Biochemist: This site is a stretch of β-strands and loops where greasy side chains lie among acids and bases. How does a binder cover the greasy parts without stranding a charge or a polar group?

Structural biologist: That is the problem for our nanobody, whose target is an archaeal DUF4346 domain-containing protein. The structures and effects we discuss all come from computation, not experiment.

Biochemist: Here is the target: MDKRKAVLSKNVEIIEGSYHPIKDWVMDPKGYFLIRVNRKKRLLELGYCRKDNVIEVMILGKTPQEVYFNACEKGLLSRLDHAAYLGKELEKAYLAMKYNLDYVQDEELKIG

And the starting nanobody: QVQLQESGGGLVQPGGSLRLSCAASGDVDDILVVGWYRQSPGKQRELVATIVVNGRTSHVYSVKGRFTISRENAKNAWYLQMNSLKPEDTGVYYCHAQLVDLERSWGQGTQVTVSS

This is the structural model for those sequences.
């Protein structure tokens, strides 16, 4: 992503897309979590995505605890259902990575 | 790093169809979301459609039912099928990728012109 203002003298415009840096984001109430196992780097990847599939936050870590701690710092665990869901899914993903099994992320359940 | 190359643009009459292609090279496994954006003369670049690595898609209301984003099974190419084209769809179409480290990659753009 081009992060500079238009510093070139010709007709180059730097158009910053609508994205939110990790520090100043707001959770989309219609958004969703994306979890992947990166076997090559041995990382768990947790993303929060808007309904239009733009990624708002990405958190990478080697263990579920690292990812969960950073998710807490970014405000992803402010709802109890999100905290419970992420705890379960991060441990599932970690075990799949450890035992070289396929990880399939469960859909988020609505309570009510 | 990811490099994107678009193709398939051109001149078409209203009601016609075009298929845009986006080929990716480099660290393609880092791609989480691919999108098509367009920029019409005098307007800001706007999102058209997205597809996530897990297959989830999203289309803006103005193209729903007319445009379909899809992915090639080989994981290195994405398409935007554009049907029932209107003069309002005229613009430069850009392939965009959002990577796991939140870096964004853009193609050079391909011109689509819908004119009688």
């Amino acid at each position: 992503m081009d992060k500079r203002k238009a510093v070139l003298s010709k007709n180059v415009e730097i158009i910053e897309g609508s994205y939110h840096p990790i520090k100043d984001w707001v959770m989309d109430p219609k958004g969703y979590f994306l979890i992947r196992v990166n076997r090559k780097k041995r990382l768990l990847e947790l993303g929060y995505c808007r309904k239009d599939n733009v990624i708002e936050v990405m958190i990478l870590g080697k263990t579920p605890q690292e990812v969960y701690f950073n998710a807490c710092e970014k405000g992803l665990l402010s709802r109890l259902d999100h905290a419970a869901y992420l705890g379960k899914e991060l441990e599932k993903a970690y075990l799949a990575m450890k035992y070289n099994l396929d990880y399939v992320q469960d859909e988020e359940l609505k309570i009510g | 790093q990811v490099q994107l190359q678009e193709s398939g643009g051109g001149l078409v009459q209203p009601g016609g169809s075009l298929r845009l292609s986006c080929a990716a090279s480099g660290d393609v496994d880092d791609i989480l979301v691919v999108g098509w954006y367009r920029q019409s003369p005098g307007k800001q670049r706007e999102l058209v459609a997205t597809i996530v690595v897990n297959g989830r898609t999203s289309h803006v209301y103005s193209v729903k039912g007319r445009f379909t984003i899809s992915r090639e099974n080989a994981k290195n190419a994405w398409y935007l099928q554009m049907n029932s084209l209107k003069p309002e769809d005229t613009g430069v179409y850009y392939c965009h990728a959002q990577l796991v480290d939140l870096e964004r990659s853009w193609g050079q753009g391909t011109q689509v012109t819908v004119s009688s």

How do they meet?

Structural biologist: Numbering runs sequentially along each chain, without an antibody scheme. The binder's CDR1 lies over target R36, I55 and M58. CDR2 meets target Y32, L34, D52 and N53, while CDR3 reaches target E45, I55, M58 and L60. Each round makes one swap in the parent sequence, the best design so far.

Biochemist: We begin with R104E, in CDR3. What happens?

Structural biologist: It is predicted to diminish binding greatly. The arginine has no lasting contact with the target. The glutamate forms a salt bridge with target R36 and a hydrogen bond to N38, but sits near the like charge of E45. The binder also shifts, and its T50 loses a hydrogen bond to the target's D52 backbone. The new bonds apparently cannot pay for that rearrangement.

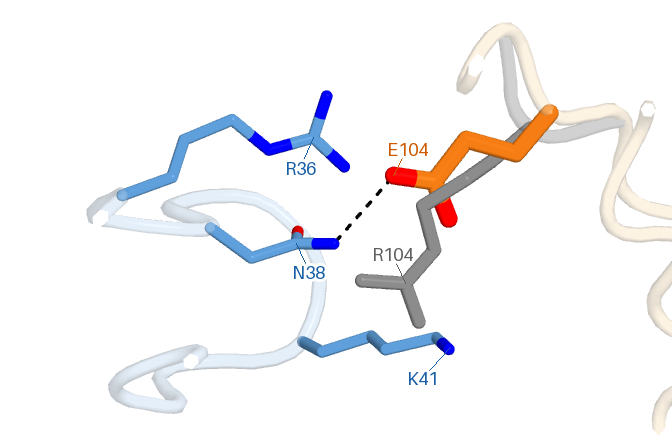
R104E near target R36, N38 and K41, with the old binder laid onto the new pose, the old side chain gray, the new one orange and target residues blue. Here and below, any dashes link polar atoms that lie close in one sampled model; the text follows the consensus of the predictions, so the two can differ.

Biochemist: What about S58E, in CDR2?

Structural biologist: That is superior by the score and becomes the parent sequence. Serine rests against target D52, whereas glutamate only grazes K51 and N53, and binder T50 loses its bond to the D52 backbone. Attraction to the lysine may help, though such faint contacts hardly explain the gain.

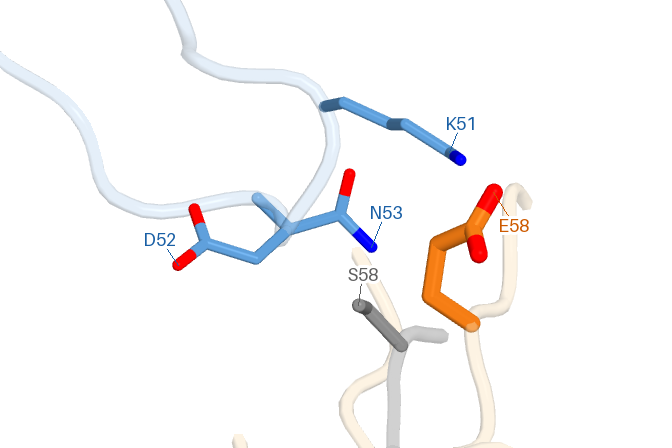
S58E with target K51, D52 and N53.

Biochemist: Staying in CDR2, how does T50L fare?

Structural biologist: By the score it is far inferior. Threonine nestles against target N53 and hydrogen-bonds to it; with leucine, no reliable complex emerges. Leucine lacks the hydroxyl and is larger, and either could matter.

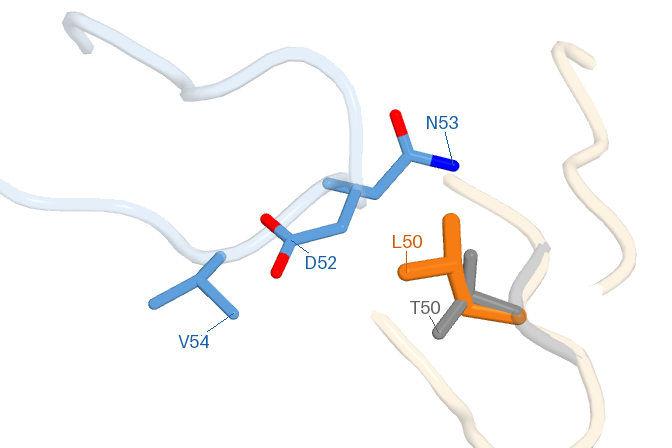
T50L laid onto the earlier design's pose, with target D52, N53 and V54.

Biochemist: And L32D, in CDR1?

Structural biologist: Predicted binding is sharply diminished. Leucine lies against target R36, I55 and M58, and the aspartate variant cannot be placed with confidence. Even with an arginine nearby, a carboxylate is probably a poor cover for isoleucine and methionine.

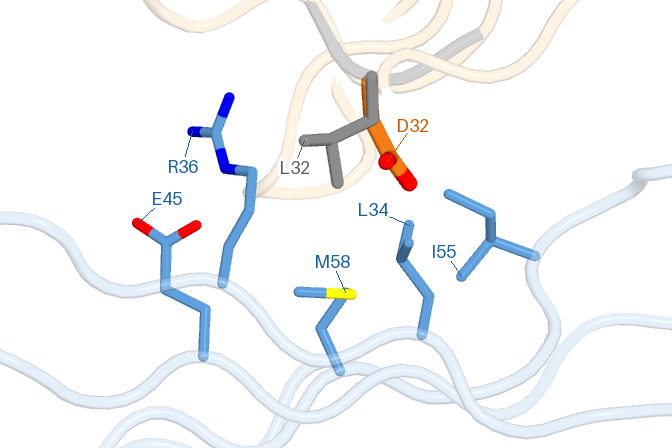
L32D laid onto the earlier design's pose, with target L34, R36, E45, I55 and M58.

Biochemist: What does D101F do in CDR3?

Structural biologist: It is about level by the score. Aspartate only brushes target K3, K5 and I15, while phenylalanine settles against K5, I15 and L60. Binder Q98 gains a hydrogen bond to the target's N53 backbone, but binder L102 loses touch with target G17. The changes may cancel, and the aspartate stays.

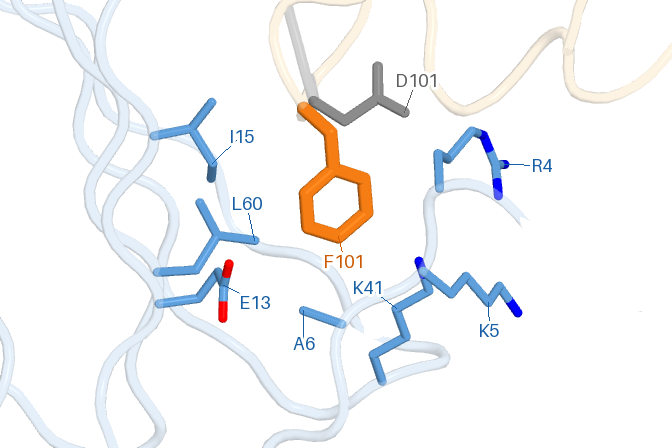
D101F with target residues including K5, I15 and L60.

Biochemist: Back at position 50, what about T50S?

Structural biologist: This swap is predicted to boost binding, so it joins S58E in the parent sequence. Serine keeps the hydrogen bond to target N53 but gives up threonine's snug contact there, and binder V100 comes away from target L60. Taken with the leucine result, this suggests a tight spot suited to a small hydroxyl-bearing residue.

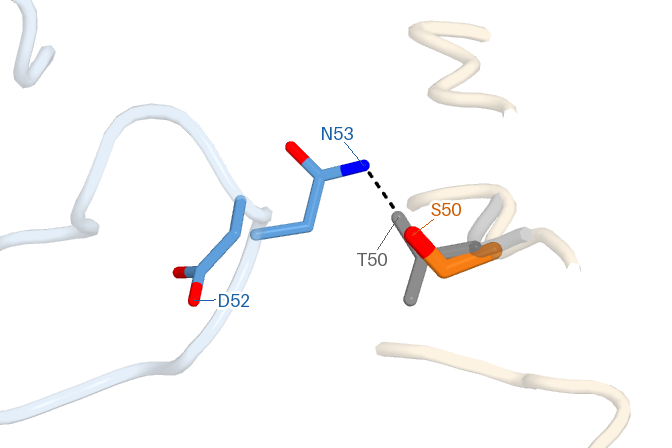
T50S with target D52 and N53.

Biochemist: How does V33N, in CDR1, compare?

Structural biologist: It is inferior by the score. Valine leans on target I55, and asparagine trades that for a hydrogen bond to the target's N53 backbone. An amide must shed water to make such a bond, so the nonpolar contact is plausibly worth more.

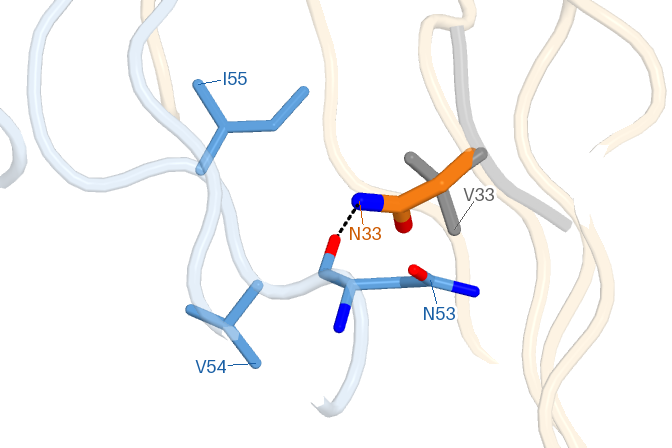
V33N with target N53, V54 and I55.

Biochemist: And L32S, next door?

Structural biologist: It is predicted to diminish binding severely. Leucine's contacts with target R36, I55 and M58 again give way to an uncertain placement of the binder. Serine is neutral, so charge alone is unlikely to explain the aspartate result. Both swaps remove hydrophobic bulk.

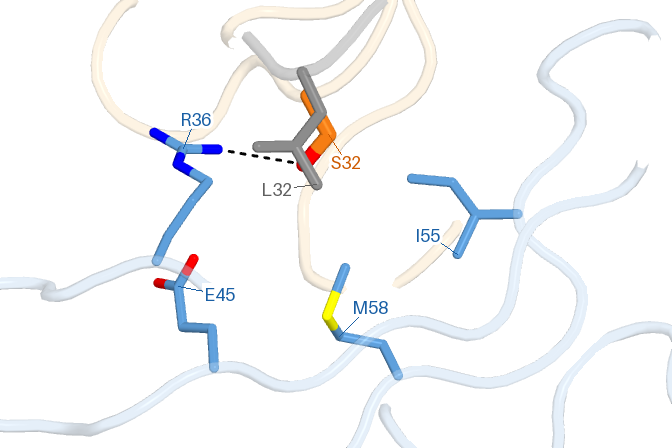
L32S with target R36, E45, I55 and M58.

Biochemist: What does D101F do now that S50 is in place?

Structural biologist: Predicted binding is again essentially unchanged. Aspartate skims target I15, and the ring covers I15 and L60. Binder Q98 picks up the bond to the target's N53 backbone, and binder V100 regains target L60. Why these additions bring no benefit is unclear, and the swap is not kept.

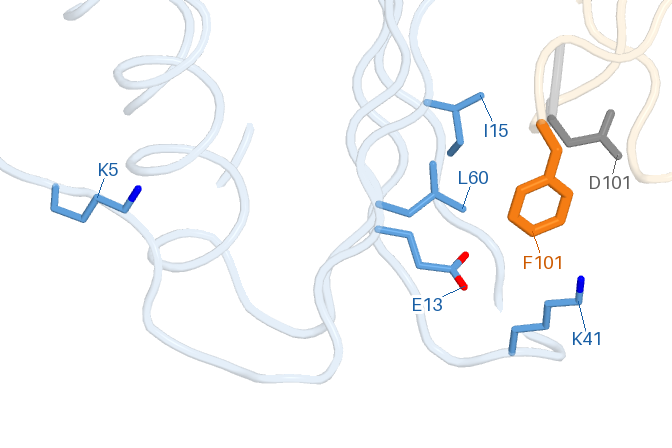
D101F with target K5, E13, I15, K41 and L60.

Biochemist: And D101L?

Structural biologist: Leucine is superior by the score and is carried forward. It turns aspartate's glancing touch on target I15 into real contact, and binder Q98 gains the bond to the target's N53 backbone. Phenylalanine does both too, so the advantage may lie in how a smaller aliphatic group fits.

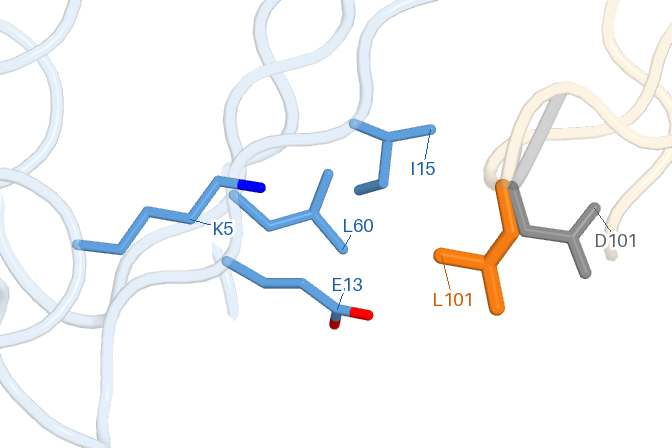
D101L with target K5, E13, I15 and L60.

Biochemist: What comes of R56I, in CDR2?

Structural biologist: The variant is much inferior by the score. Arginine lies along target Y32 and hydrogen-bonds to N53, and with isoleucine there is no dependable pose. A short, branched hydrocarbon has neither the reach nor the donors, which likely explains the loss.

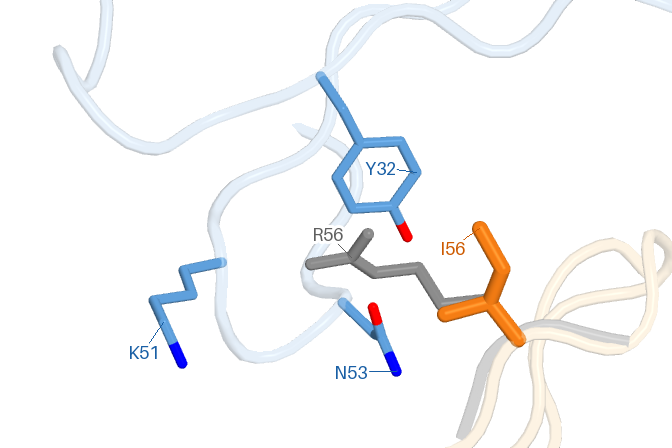
R56I laid onto the earlier design's pose, with target Y32, K51 and N53.

Biochemist: How about R104Y?

Structural biologist: It is predicted neither to boost nor to diminish binding appreciably, so arginine stays. In this parent sequence the arginine grazes target V54 and I55. Tyrosine merely grazes G17, while binder L102 adds contact with target V57. The position seems peripheral, though glutamate shows it can still disturb the pose.

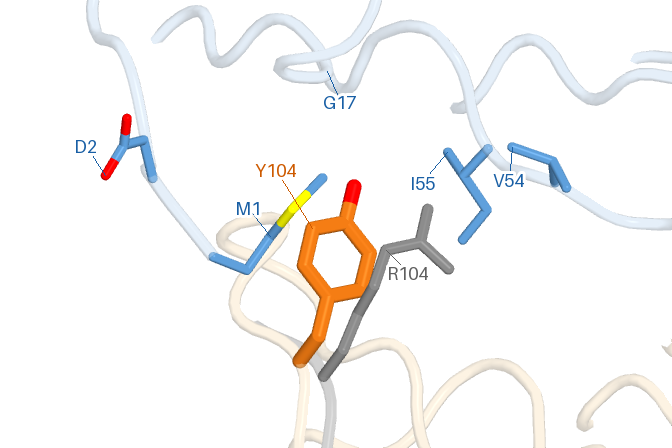
R104Y with target M1, D2, G17, V54 and I55.

Biochemist: Elsewhere in CDR3, what does Q98F give?

Structural biologist: A far inferior design, by the score. Glutamine rests on target I55 and hydrogen-bonds to the backbone of both N53 and I55. Phenylalanine lies against V54 and I55 but can make neither bond, probably leaving those backbone groups short of partners.

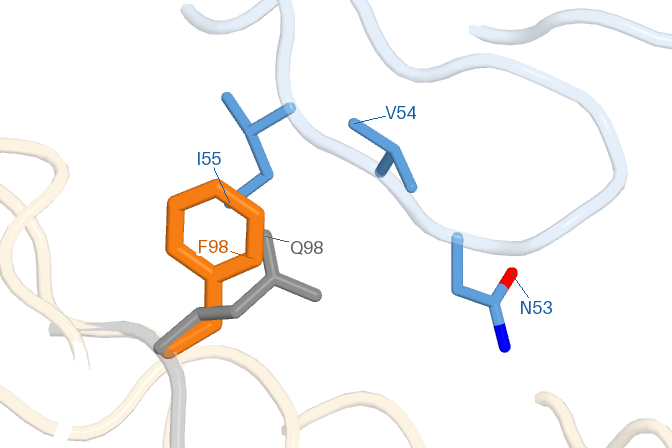
Q98F with target N53, V54 and I55.

Biochemist: And D30R, in CDR1?

Structural biologist: The prediction is greatly diminished binding. Aspartate has only a slight contact with target R36, yet the arginine variant yields no trustworthy complex. Repulsion between the arginines or a change in the loop could be responsible, but the contacts cannot settle it.

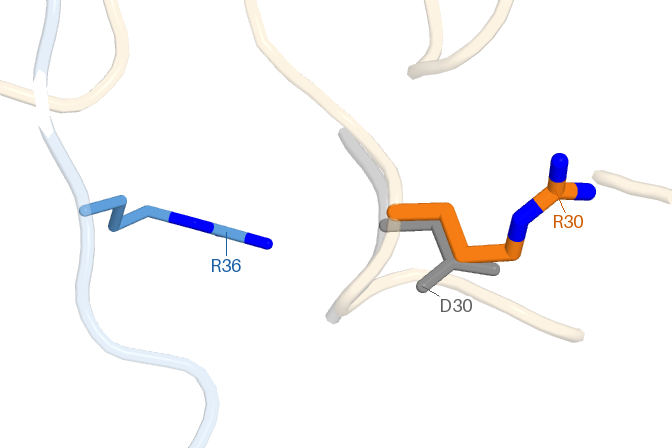
D30R laid onto the earlier design's pose, with target R36.

Biochemist: What happens with L101E?

Structural biologist: Glutamate is inferior to leucine by the score. It still lies against target I15, but brings its charge close to target E13. That repulsion may outweigh a new salt bridge between binder D29 and target K40.

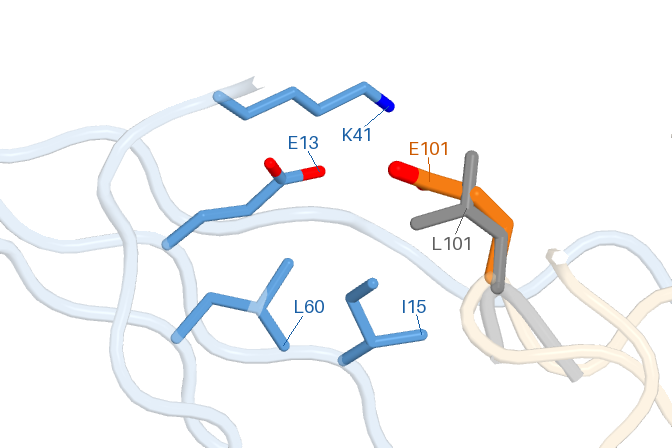
L101E with target E13, I15, K41 and L60.

Biochemist: And its neighbor, with L102D?

Structural biologist: That is predicted to diminish binding by a wide margin. Leucine spans target I15, E16, I55 and M58, while aspartate holds on to nothing consistently. Binder Q98 also loses its bond to the target's N53 backbone. This largely greasy surface presumably offers a carboxylate little in exchange for water.

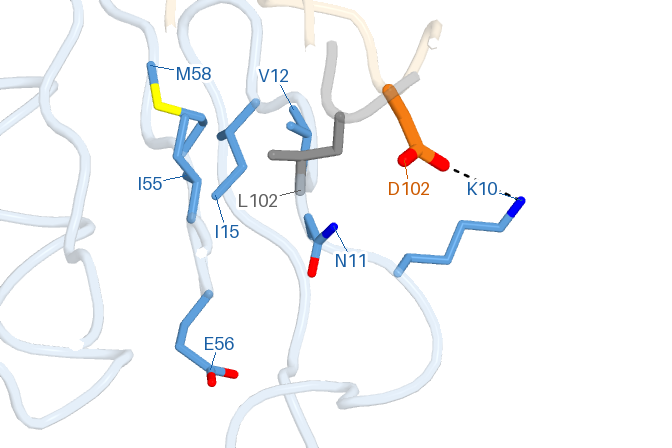
L102D with target residues including I15, I55 and M58.

Biochemist: How does I31Y, in CDR1, turn out?

Structural biologist: Far inferior by the score. Isoleucine scarcely reaches target R36, and tyrosine makes no persistent contact. Elsewhere, binder L32 loses target R36, binder V100 loses target E45, and binder Q98 loses the target's N53 backbone. I infer that the isoleucine helps position the loops.

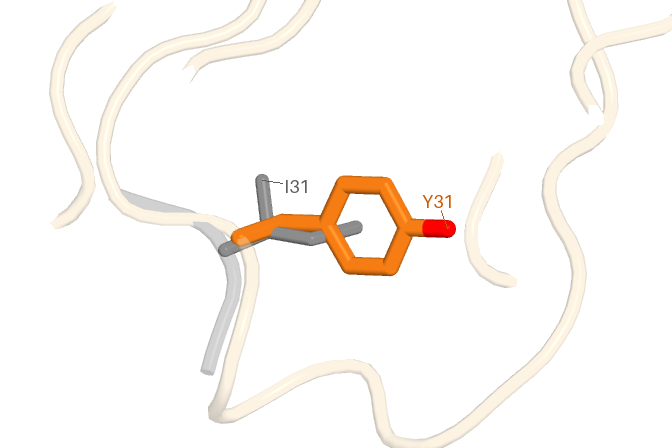
I31Y, with no target residue close enough to be drawn.

Biochemist: What about L101R?

Structural biologist: Binding is predicted to diminish steeply. Leucine's contact with target I15 disappears, arginine finds no stable partner, and the binder moves. With glutamate also inferior, reversing the charge appears to be no substitute for a nonpolar fit.

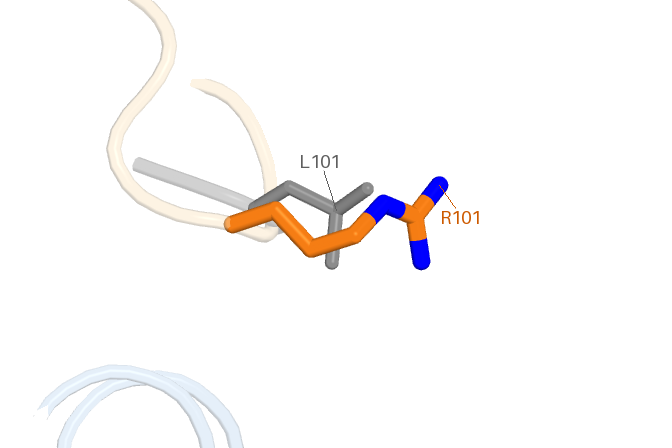
L101R with the old binder laid onto the new pose and no target residue close enough to be drawn.

Biochemist: And Q98Y?

Structural biologist: It too is much inferior by the score. Glutamine's two bonds to the target's N53 and I55 backbone are gone, and tyrosine only skims V54 and I55. Its hydroxyl, at the far end of a rigid ring, seems unable to stand in for the amide.

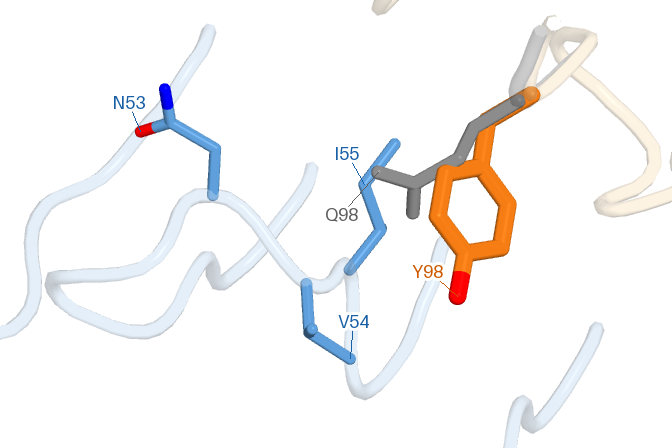
Q98Y with target N53, V54 and I55.

Biochemist: Which design comes out on top?

Structural biologist: The one carrying T50S+S58E+D101L. It is far superior to the start by the score, and its predicted interface is confident. In that model, binder E58 forms a salt bridge with target K51, which may account for its benefit.

Its sequence is: QVQLQESGGGLVQPGGSLRLSCAASGDVDDILVVGWYRQSPGKQRELVASIVVNGRTEHVYSVKGRFTISRENAKNAWYLQMNSLKPEDTGVYYCHAQLVLLERSWGQGTQVTVSS

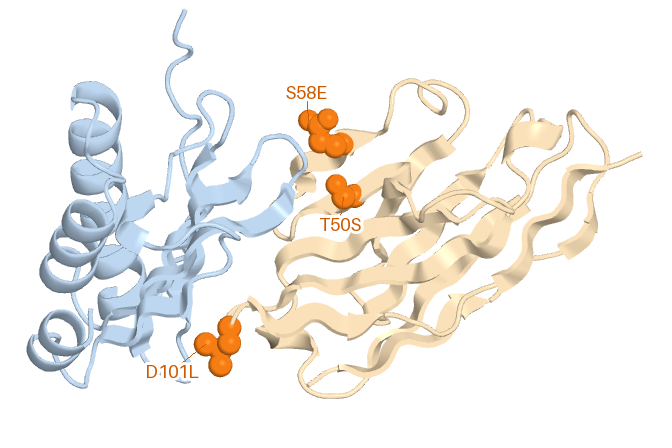
The whole final complex, with the target pale blue, the binder pale orange and the side chains that differ from the start as orange spheres.

Biochemist: So what does this target want from a binder?

Structural biologist: The predictions favor aliphatic cover for its greasy strands: binder L32 and L102 over target I55 and M58, binder V33 on target I55, and binder L101 on target I15. They also favor well-placed polar partners. Binder Q98 bonds to the target's N53 and I55 backbone, the small S50 bonds to target N53, and the long R56 reaches both target Y32 and N53. An acid at binder position 58 suits target K51.

They disfavor polar replacements at binder positions 32, 33 and 102, charge at 101, aromatic rings at 98, leucine at 50 and isoleucine at 56. Binder D30 and I31 are best left in place despite their slight contacts, and glutamate at 104 is best avoided even though it offers a salt bridge.